The target was a bacterial branched-chain-amino-acid aminotransferase.

Target sequence: MHVMVAAWEWGAYLGDDGINKGIRIRVSSFTRHHVNATMCRAKANGNYMNSMMALQEALHDGYDEALLLDANGFVMEGSGENIFIVRDGVLHTPDLTSALDGITRKTVIELAGEIGVPVVERRITRDEIYIADEAFFTGTAAEVTPIREVDNRQIGSGSRGPITERLQKMYFDQVHGRRETRPEWLAYV

Starting nanobody, numbered sequentially along its chain: QVQLVETGGGLVQPGGSLRLSCAASGFTLRIEFIGWARQVPGKGLEWVSYIQRDGTINYQDSVKGRFTISRDNAKSTVYLQMNSLKPEDTAVYYCATLSIDDETGRPTLSWGQGTQVTVSS

The two are predicted to dock like this:
């Protein structure tokens, strides 16, 4: 089953319930520093160390992943993932000031456009996370992973929301070549 | 404050056409997108089509090829041309826009009052 294959790398880390129901995350005491907007130079700077420390902090406290803020308190990303929130049917994600421009992030933005879900790239405050209707991470390993709880506060219904579920399925189907709604894409081989 | 006024709804037979208009005024903030959402009976609100700040146009899959969104900047009006209408398109259609306060980054989603579209034989 392709669900088992897609969950293999992330499921071994989080379990299948984390991918389907969502994961618990905490906002880290470690921050991301501003870097060149065109490229994050994670190899040569402390952002790798802060990401590693943030993840270990979250795991030690019984969470599945960390969420990092910048020095001014704006939401940036997980330790290796980009974050999205849904509010009133609109998808919001931090702009690319210091976050990696992940391939999965780009794909999810394109998929949202295909189904008519507006996407806004902007600065997001920590408080906006707590009141979101849905939240999820994107990443090469994470694919689309719902977030059910942040800092012991339930997000939305406390499980994967409808926009997250639809994007997760679309992403999975596109990665595995099963999208019948994009004939022009299939013709590019 | 942004004000949005929709017109052009009504009763139409399957296969017919309607053109919705949204007159927009009061823009004092950066507009990220403007477009149309609909409330289908017995279902939630869903986005139909919108124009982003950079001019990009998006359609939900169920209306792609049948609906066309456009704007007339001189009239501050956004249109939704709806062709090949189906009973499933029956809904209250709302014009909507999202603006962002440049100083605070705070988003505000603004809605019109809605206009009824009924597709029935």
């Amino acid at each position: 089953m392709h669900v088992m294959v897609a969950a293999w790398e992330w499921g071994a880390y989080l379990g299948d319930d984390g991918i389907n129901k969502g994961i618990r995350i905490r906002v880290s005491s470690f921050t991301r520093h501003h870097v060149n907007a065109t490229m994050c130079r994670a190899k040569a700077n402390g952002n790798y160390m802060n990401s590693m420390m943030a993840l270990q902090e979250a795991l030690h406290d019984g969470y599945d992943e960390a969420l990092l803020l910048d020095a001014n308190g704006f939401v940036m990303e997980g330790s290796g993932e980009n974050i999205f929130i849904v509010r009133d049917g609109v998808l919001h994600t931090p702009d690319l000031t210091s976050a990696l421009d992940g391939i999965t992030r780009k794909t999810v933005i394109e998929l949202a456009g295909e189904i008519g879900v507006p996407v806004v790239e902007r600065r997001i405050t920590r408080d906006e996370i707590y009141i979101a209707d849905e939240a999820f991470f994107t990443g090469t390993a994470a694919e689309v992973t719902p977030i059910r709880e942040v800092d012991n506060r339930q997000i939305g219904s406390g499980s994967r929301g409808p926009i997250t579920e639809r994007l997760q399925k679309m992403y999975f189907d596109q990665v595995h070549g099963r999208r019948e709604t994009r004939p022009e894409w299939l013709a590019y081989v | 404050q942004v004000q949005l006024v929709e017109t052009g709804g009504g009763l139409v037979q399957p296969g017919g056409s309607l053109r919705l208009s949204c007159a927009a005024s009061g823009f004092t903030l950066r507009i990220e997108f403007i477009g149309w959402a609909r409330q289908v009976p017995g279902k939630g609100l869903e986005w139909v089509s919108y124009i982003q700040r950079d001019g990009t146009i998006n359609y939900q899959d169920s209306v792609k090829g049948r609906f066309t969104i456009s704007r007339d900047n001189a009239k501050s009006t956004v249109y939704l041309q709806m062709n090949s209408l189906k009973p499933e398109d029956t809904a209250v259609y709302y014009c909507a826009t999202l603006s962002i306060d440049d100083e605070t980054g705070r988003p505000t989603l603004s809605w019109g009052q809605g206009t009824q579209v009924t597709v029935s034989s």

Every structure and every verdict on binding here came from computation, and none was measured.

The first variant changed I to T at position 100, in the binder's CDR3, where the isoleucine had rested against target R122. This substitution was predicted to diminish binding. The variant could not be placed reliably on the target, so its contacts were unknown. Arginine has a hydrocarbon stem beneath its charged tip, and the smaller, more polar threonine probably covered that stem less well.

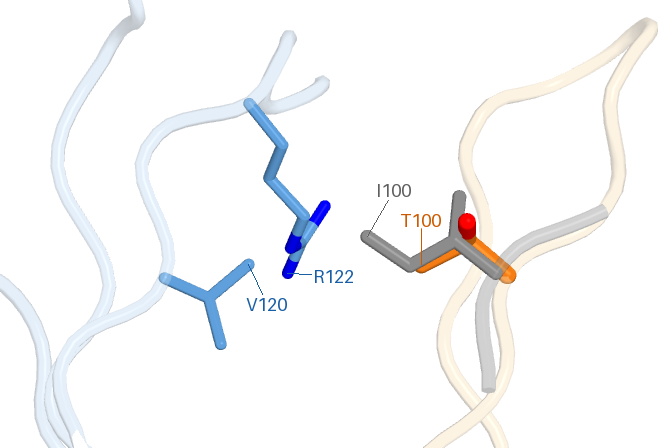
I to T at position 100 near target V120 and R122, with the old side chain in gray, the new one in orange and target residues in blue. Throughout, dashed lines are the polar contacts of just the one model drawn; a bond that most other predictions lack is treated as absent in the text.

The next variant combined F to V at position 33, in CDR1, with L to V at position 109, in CDR3. Binder F33 had lain across target V90, P118 and V120, while L109 had only grazed target D88 and V90. The pair came out far behind in the prediction, with no dependable binding arrangement. Removing a broad aromatic ring from a nonpolar patch was a plausible cause, but both side chains shrank together and neither could be blamed alone.

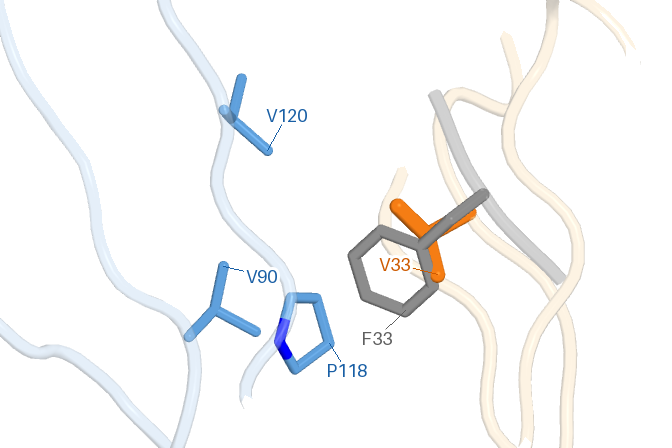
F to V at position 33, with target V90, P118 and V120.

With the starting design still the running best, a variant changed L to W at position 98, a CDR3 site that had leaned on target V90. It was a much poorer predicted binder, and its position on the target was uncertain. Tryptophan is hydrophobic too, but its rigid double ring may not have fitted the space that leucine filled.

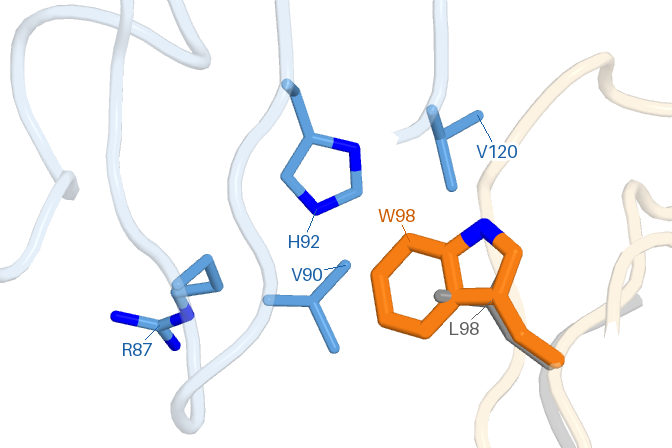
L to W at position 98, overlaid on the earlier pose, with target R87, V90, H92 and V120.

Another variant paired E to F at position 32, in CDR1, with I to Q at position 100. Binder E32 had touched target V120, and I100 had touched target R122. Together the substitutions were predicted to diminish binding, and no trustworthy pose emerged. Glutamine, like threonine, made position 100 more polar, although the added bulk at position 32 could equally have been responsible.

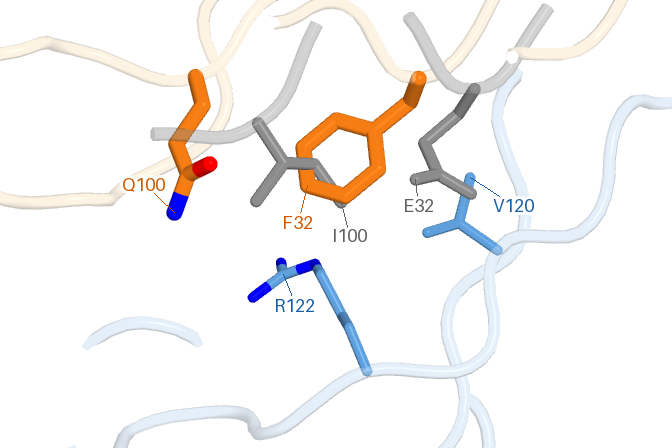
E to F at position 32 and I to Q at position 100, with target V120 and R122.

Binder L98, the neighbor of target V90, was then varied again, this time with L to I at position 98. The prediction put this variant far behind the running best and left its contacts unresolved. Isoleucine matches leucine in size and is similarly hydrophobic, but it branches closer to the backbone. Taken with the tryptophan result, this suggested that the site depended on leucine's particular shape.

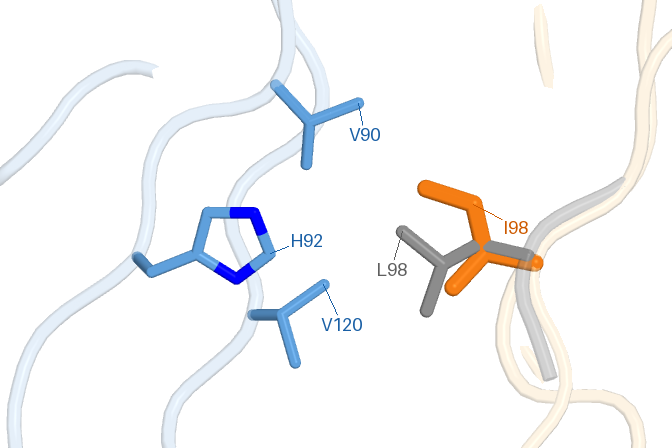
L to I at position 98, overlaid on the earlier pose, with target V90, H92 and V120.

Two aromatic residues entered CDR3 next, through I to F at position 100 and L to Y at position 109. The isoleucine had sat against target R122, and the leucine had brushed target D88 and V90. Predicted binding diminished sharply, and the variant found no convincing placement. Either ring might have crowded the interface or altered the loop, and their effects could not be separated.

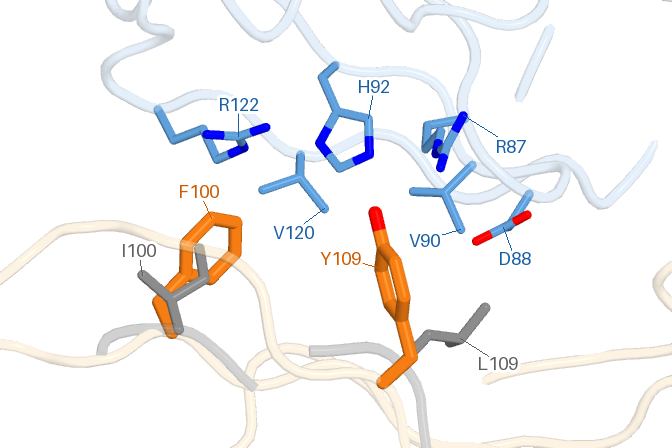
I to F at position 100 and L to Y at position 109, overlaid on the earlier pose, with target residues including D88, V90, V120 and R122.

A further variant joined Q to K at position 52, in CDR2, to L to H at position 98. Binder Q52 had made only glancing contact with target V119, while L98 had met target V90. This was a far poorer predicted binder, again without a reliable pose. A polar ring beside a valine was the likelier culprit, given the other results at position 98, though this variant did not isolate it.

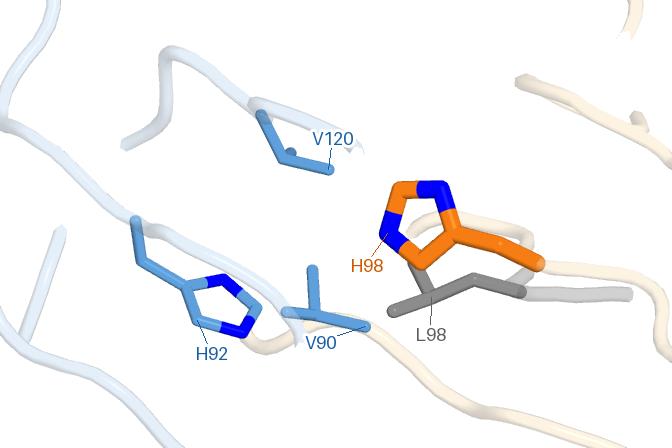
L to H at position 98, overlaid on the earlier pose, with target V90, H92 and V120.

Next came Y to T at position 59, in CDR2, together with I to L at position 100. The tyrosine had skimmed target G113, E114 and G116, and the isoleucine had lain against target R122. The variant came out ahead in the prediction and became the running best, carrying both substitutions forward. Binder T59 had no consistent contact with the target, L100 kept the contact with R122, and binder E103 gained a backbone hydrogen bond to target R123. Leucine may have let CDR3 settle more closely, but this comparison could not divide the credit.

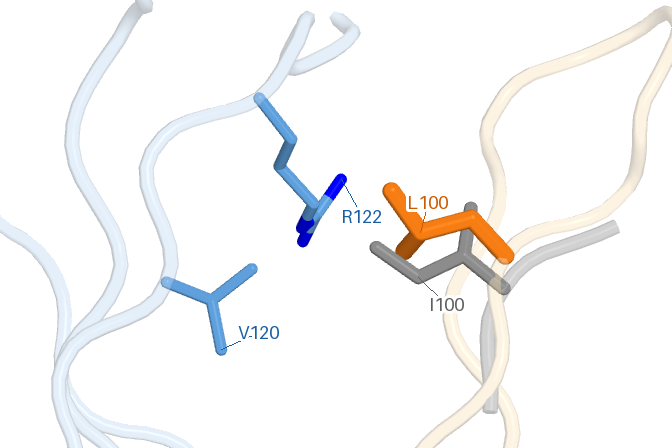
I to L at position 100, with target V120 and R122.

On that background, a variant changed G to E at position 105, where the CDR3 glycine had scarcely reached target R122 and R123. The substitution was predicted to boost binding and was kept in the running best. Binder E105 lay against both arginines, formed a backbone hydrogen bond with R122, hydrogen-bonded to the backbone of R123 and made a salt bridge with its side chain. Binder L100 also gained contact with target V120. A long acidic side chain appeared to suit this basic stretch, supplying both contact surface and polar partners.

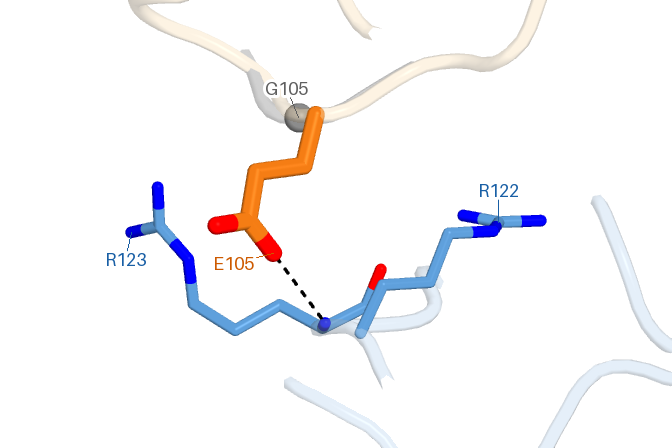
G to E at position 105, with target R122 and R123.

The following variant combined E to D at position 32 with Q to K at position 52. Binder E32 had touched target V120, while Q52 had no persistent contact in the running best. The result was a better predicted binder, and both substitutions were carried forward. D32 still touched V120, and K52 hydrogen-bonded to the backbone of target V119. In the binder's framework, W47 gained contact with target G116 and D61 with target E114, while binder Y50 lost its contact with G116 and its hydrogen bond to the backbone of target V117. Lysine's reach to the exposed edge of a strand was a plausible benefit, though the shorter acid could also have contributed.

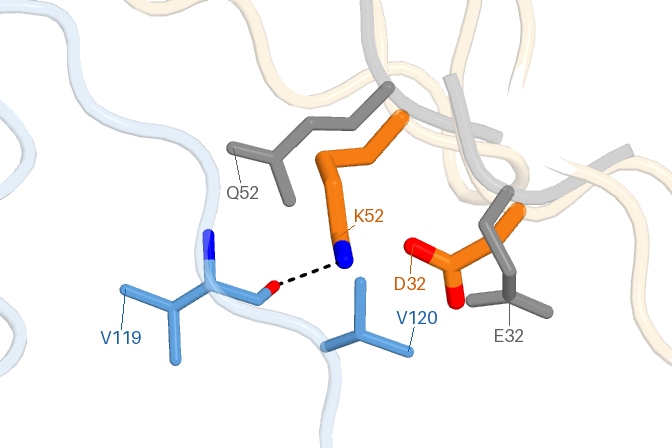
E to D at position 32 and Q to K at position 52, with target V119 and V120.

A single substitution followed, L to I at position 100, where the leucine had spanned target V120 and R122. This variant came out behind in the prediction, so leucine stayed. The isoleucine touched only R122. Binder E103 and E105 lost their hydrogen bonds involving a backbone at target R123, and binder W47 lost contact with target G116. This isolated an advantage for leucine, whose more distant branch point probably let it reach V120 and helped seat the rest of the loop.

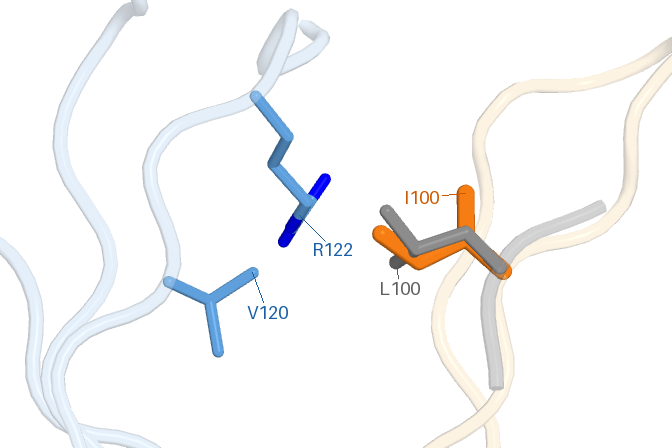
L to I at position 100, with target V120 and R122.

Another variant changed E to G at position 105. The glutamate had engaged target R122 and R123 through close contact, hydrogen bonds and the R123 salt bridge, although it also lay near the like-charged target D95. The substitution was predicted to diminish binding greatly, and the running best kept E105. Glycine made only faint contact with R122, and binder E103 lost its backbone hydrogen bond to R123. The glutamate's interactions apparently outweighed any repulsion from D95, and the more flexible glycine may also have loosened the loop.

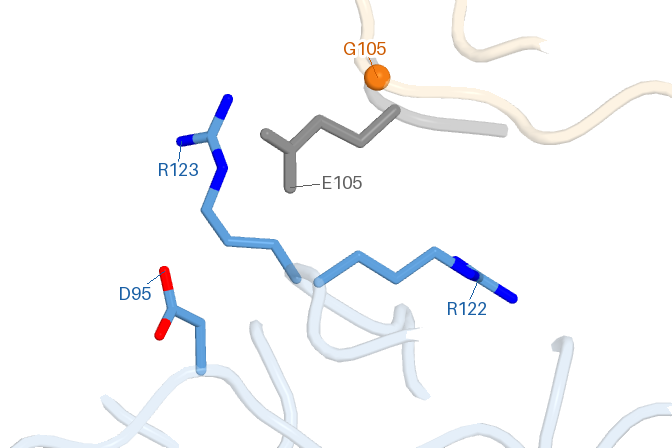
E to G at position 105, with target D95, R122 and R123.

In CDR2, a variant then changed I to P at position 57, a residue with no regular contact with the target. It came out ahead in the prediction and became the running best. The proline made no lasting contact either, but neighboring binder N58 regained a hydrogen bond to the backbone of target G113 that the starting design had shown, while binder Y50 lost contact with target V117. Direct contacts did not explain the gain. Proline restricts the backbone and may have steadied the loop in a shape that positioned N58.

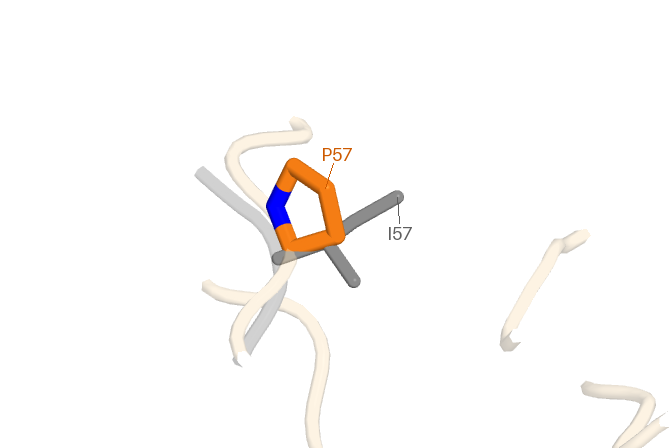
I to P at position 57, with no target residue near enough to be drawn.

The next variant changed L to R at position 109, where the leucine had lightly touched target D88 and V90. Despite the prospect of pairing with that aspartate, it was a far poorer predicted binder and had no well-defined pose. The sparse contacts of L109 did not account for so large an effect. Since the valine and tyrosine variants had also fared badly, albeit alongside other substitutions, leucine may have supported the conformation of CDR3 itself.

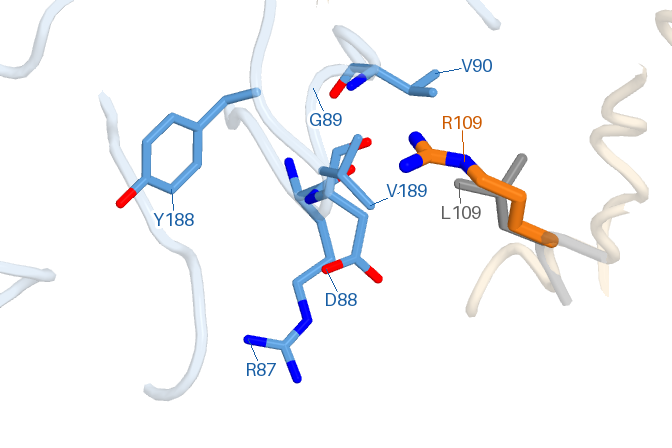
L to R at position 109, overlaid on the earlier pose, with target residues including R87, D88, G89 and V90.

A variant then paired N to L at position 58 with P to I at position 107. Binder N58 had touched target G113 and hydrogen-bonded to its backbone, while P107, in CDR3, had nestled against target H92 and R122. The prediction placed this variant far behind, with no credible arrangement on the target. Leucine's side chain could not make the hydrogen bond, and isoleucine lacked proline's backbone constraint, so either loss might have mattered.

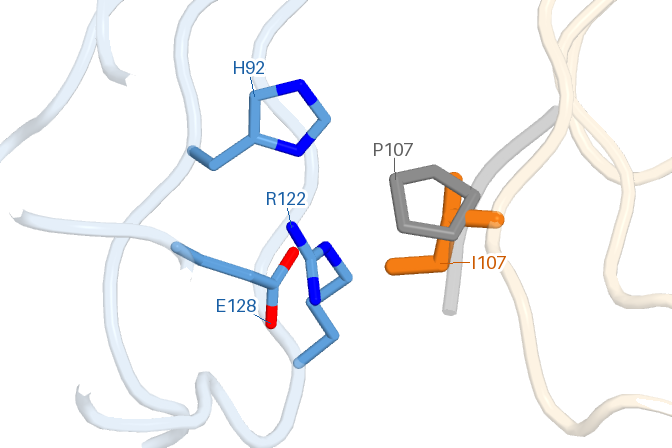
P to I at position 107, overlaid on the earlier pose, with target H92, R122 and E128.

The best design overall was therefore the one that added P57, and it also carried D32, K52, T59, L100 and E105. It was a far better predicted binder than the starting nanobody, with a confidently modelled interface.

Final sequence: QVQLVETGGGLVQPGGSLRLSCAASGFTLRIDFIGWARQVPGKGLEWVSYIKRDGTPNTQDSVKGRFTISRDNAKSTVYLQMNSLKPEDTAVYYCATLSLDDETERPTLSWGQGTQVTVSS

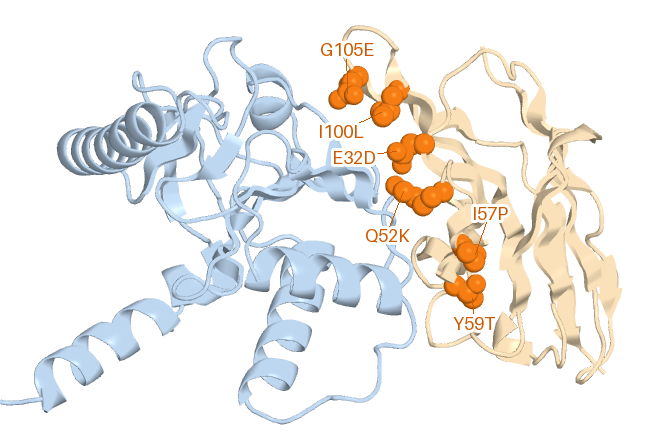
The whole final complex, with the target in pale blue, the binder in pale orange and the side chains that differ from the start as orange spheres.

The predictions favored a closely fitted nonpolar core over target V90, P118 and V120, supplied by binder F33, W47, Y50, L98 and L100, with P107 against target H92 and R122. Shape mattered as well as hydrophobicity, since leucine was preferred to isoleucine at both 98 and 100.

Around that core, the predictions favored polar groups that could reach the target's backbone: binder W47 to G89, K52 to V119, N58 to G113 and E105 to R123. The E105 salt bridge was absent from the final model, so its close fit and hydrogen bonds may have counted as much as its charge. Binder R106, which was never varied, hydrogen-bonded to target T125 and formed a salt bridge with target D127. Proline was favored at binder position 57 and leucine at 109, despite little or no direct contact.

The changes to avoid, on these predictions, were replacing L98 or L109, putting threonine or isoleucine at position 100, and leaving glycine at 105. Shrinking F33, placing an aromatic ring at 32 or 100, and replacing N58 or P107 also looked unfavorable, though each was tried only alongside another substitution.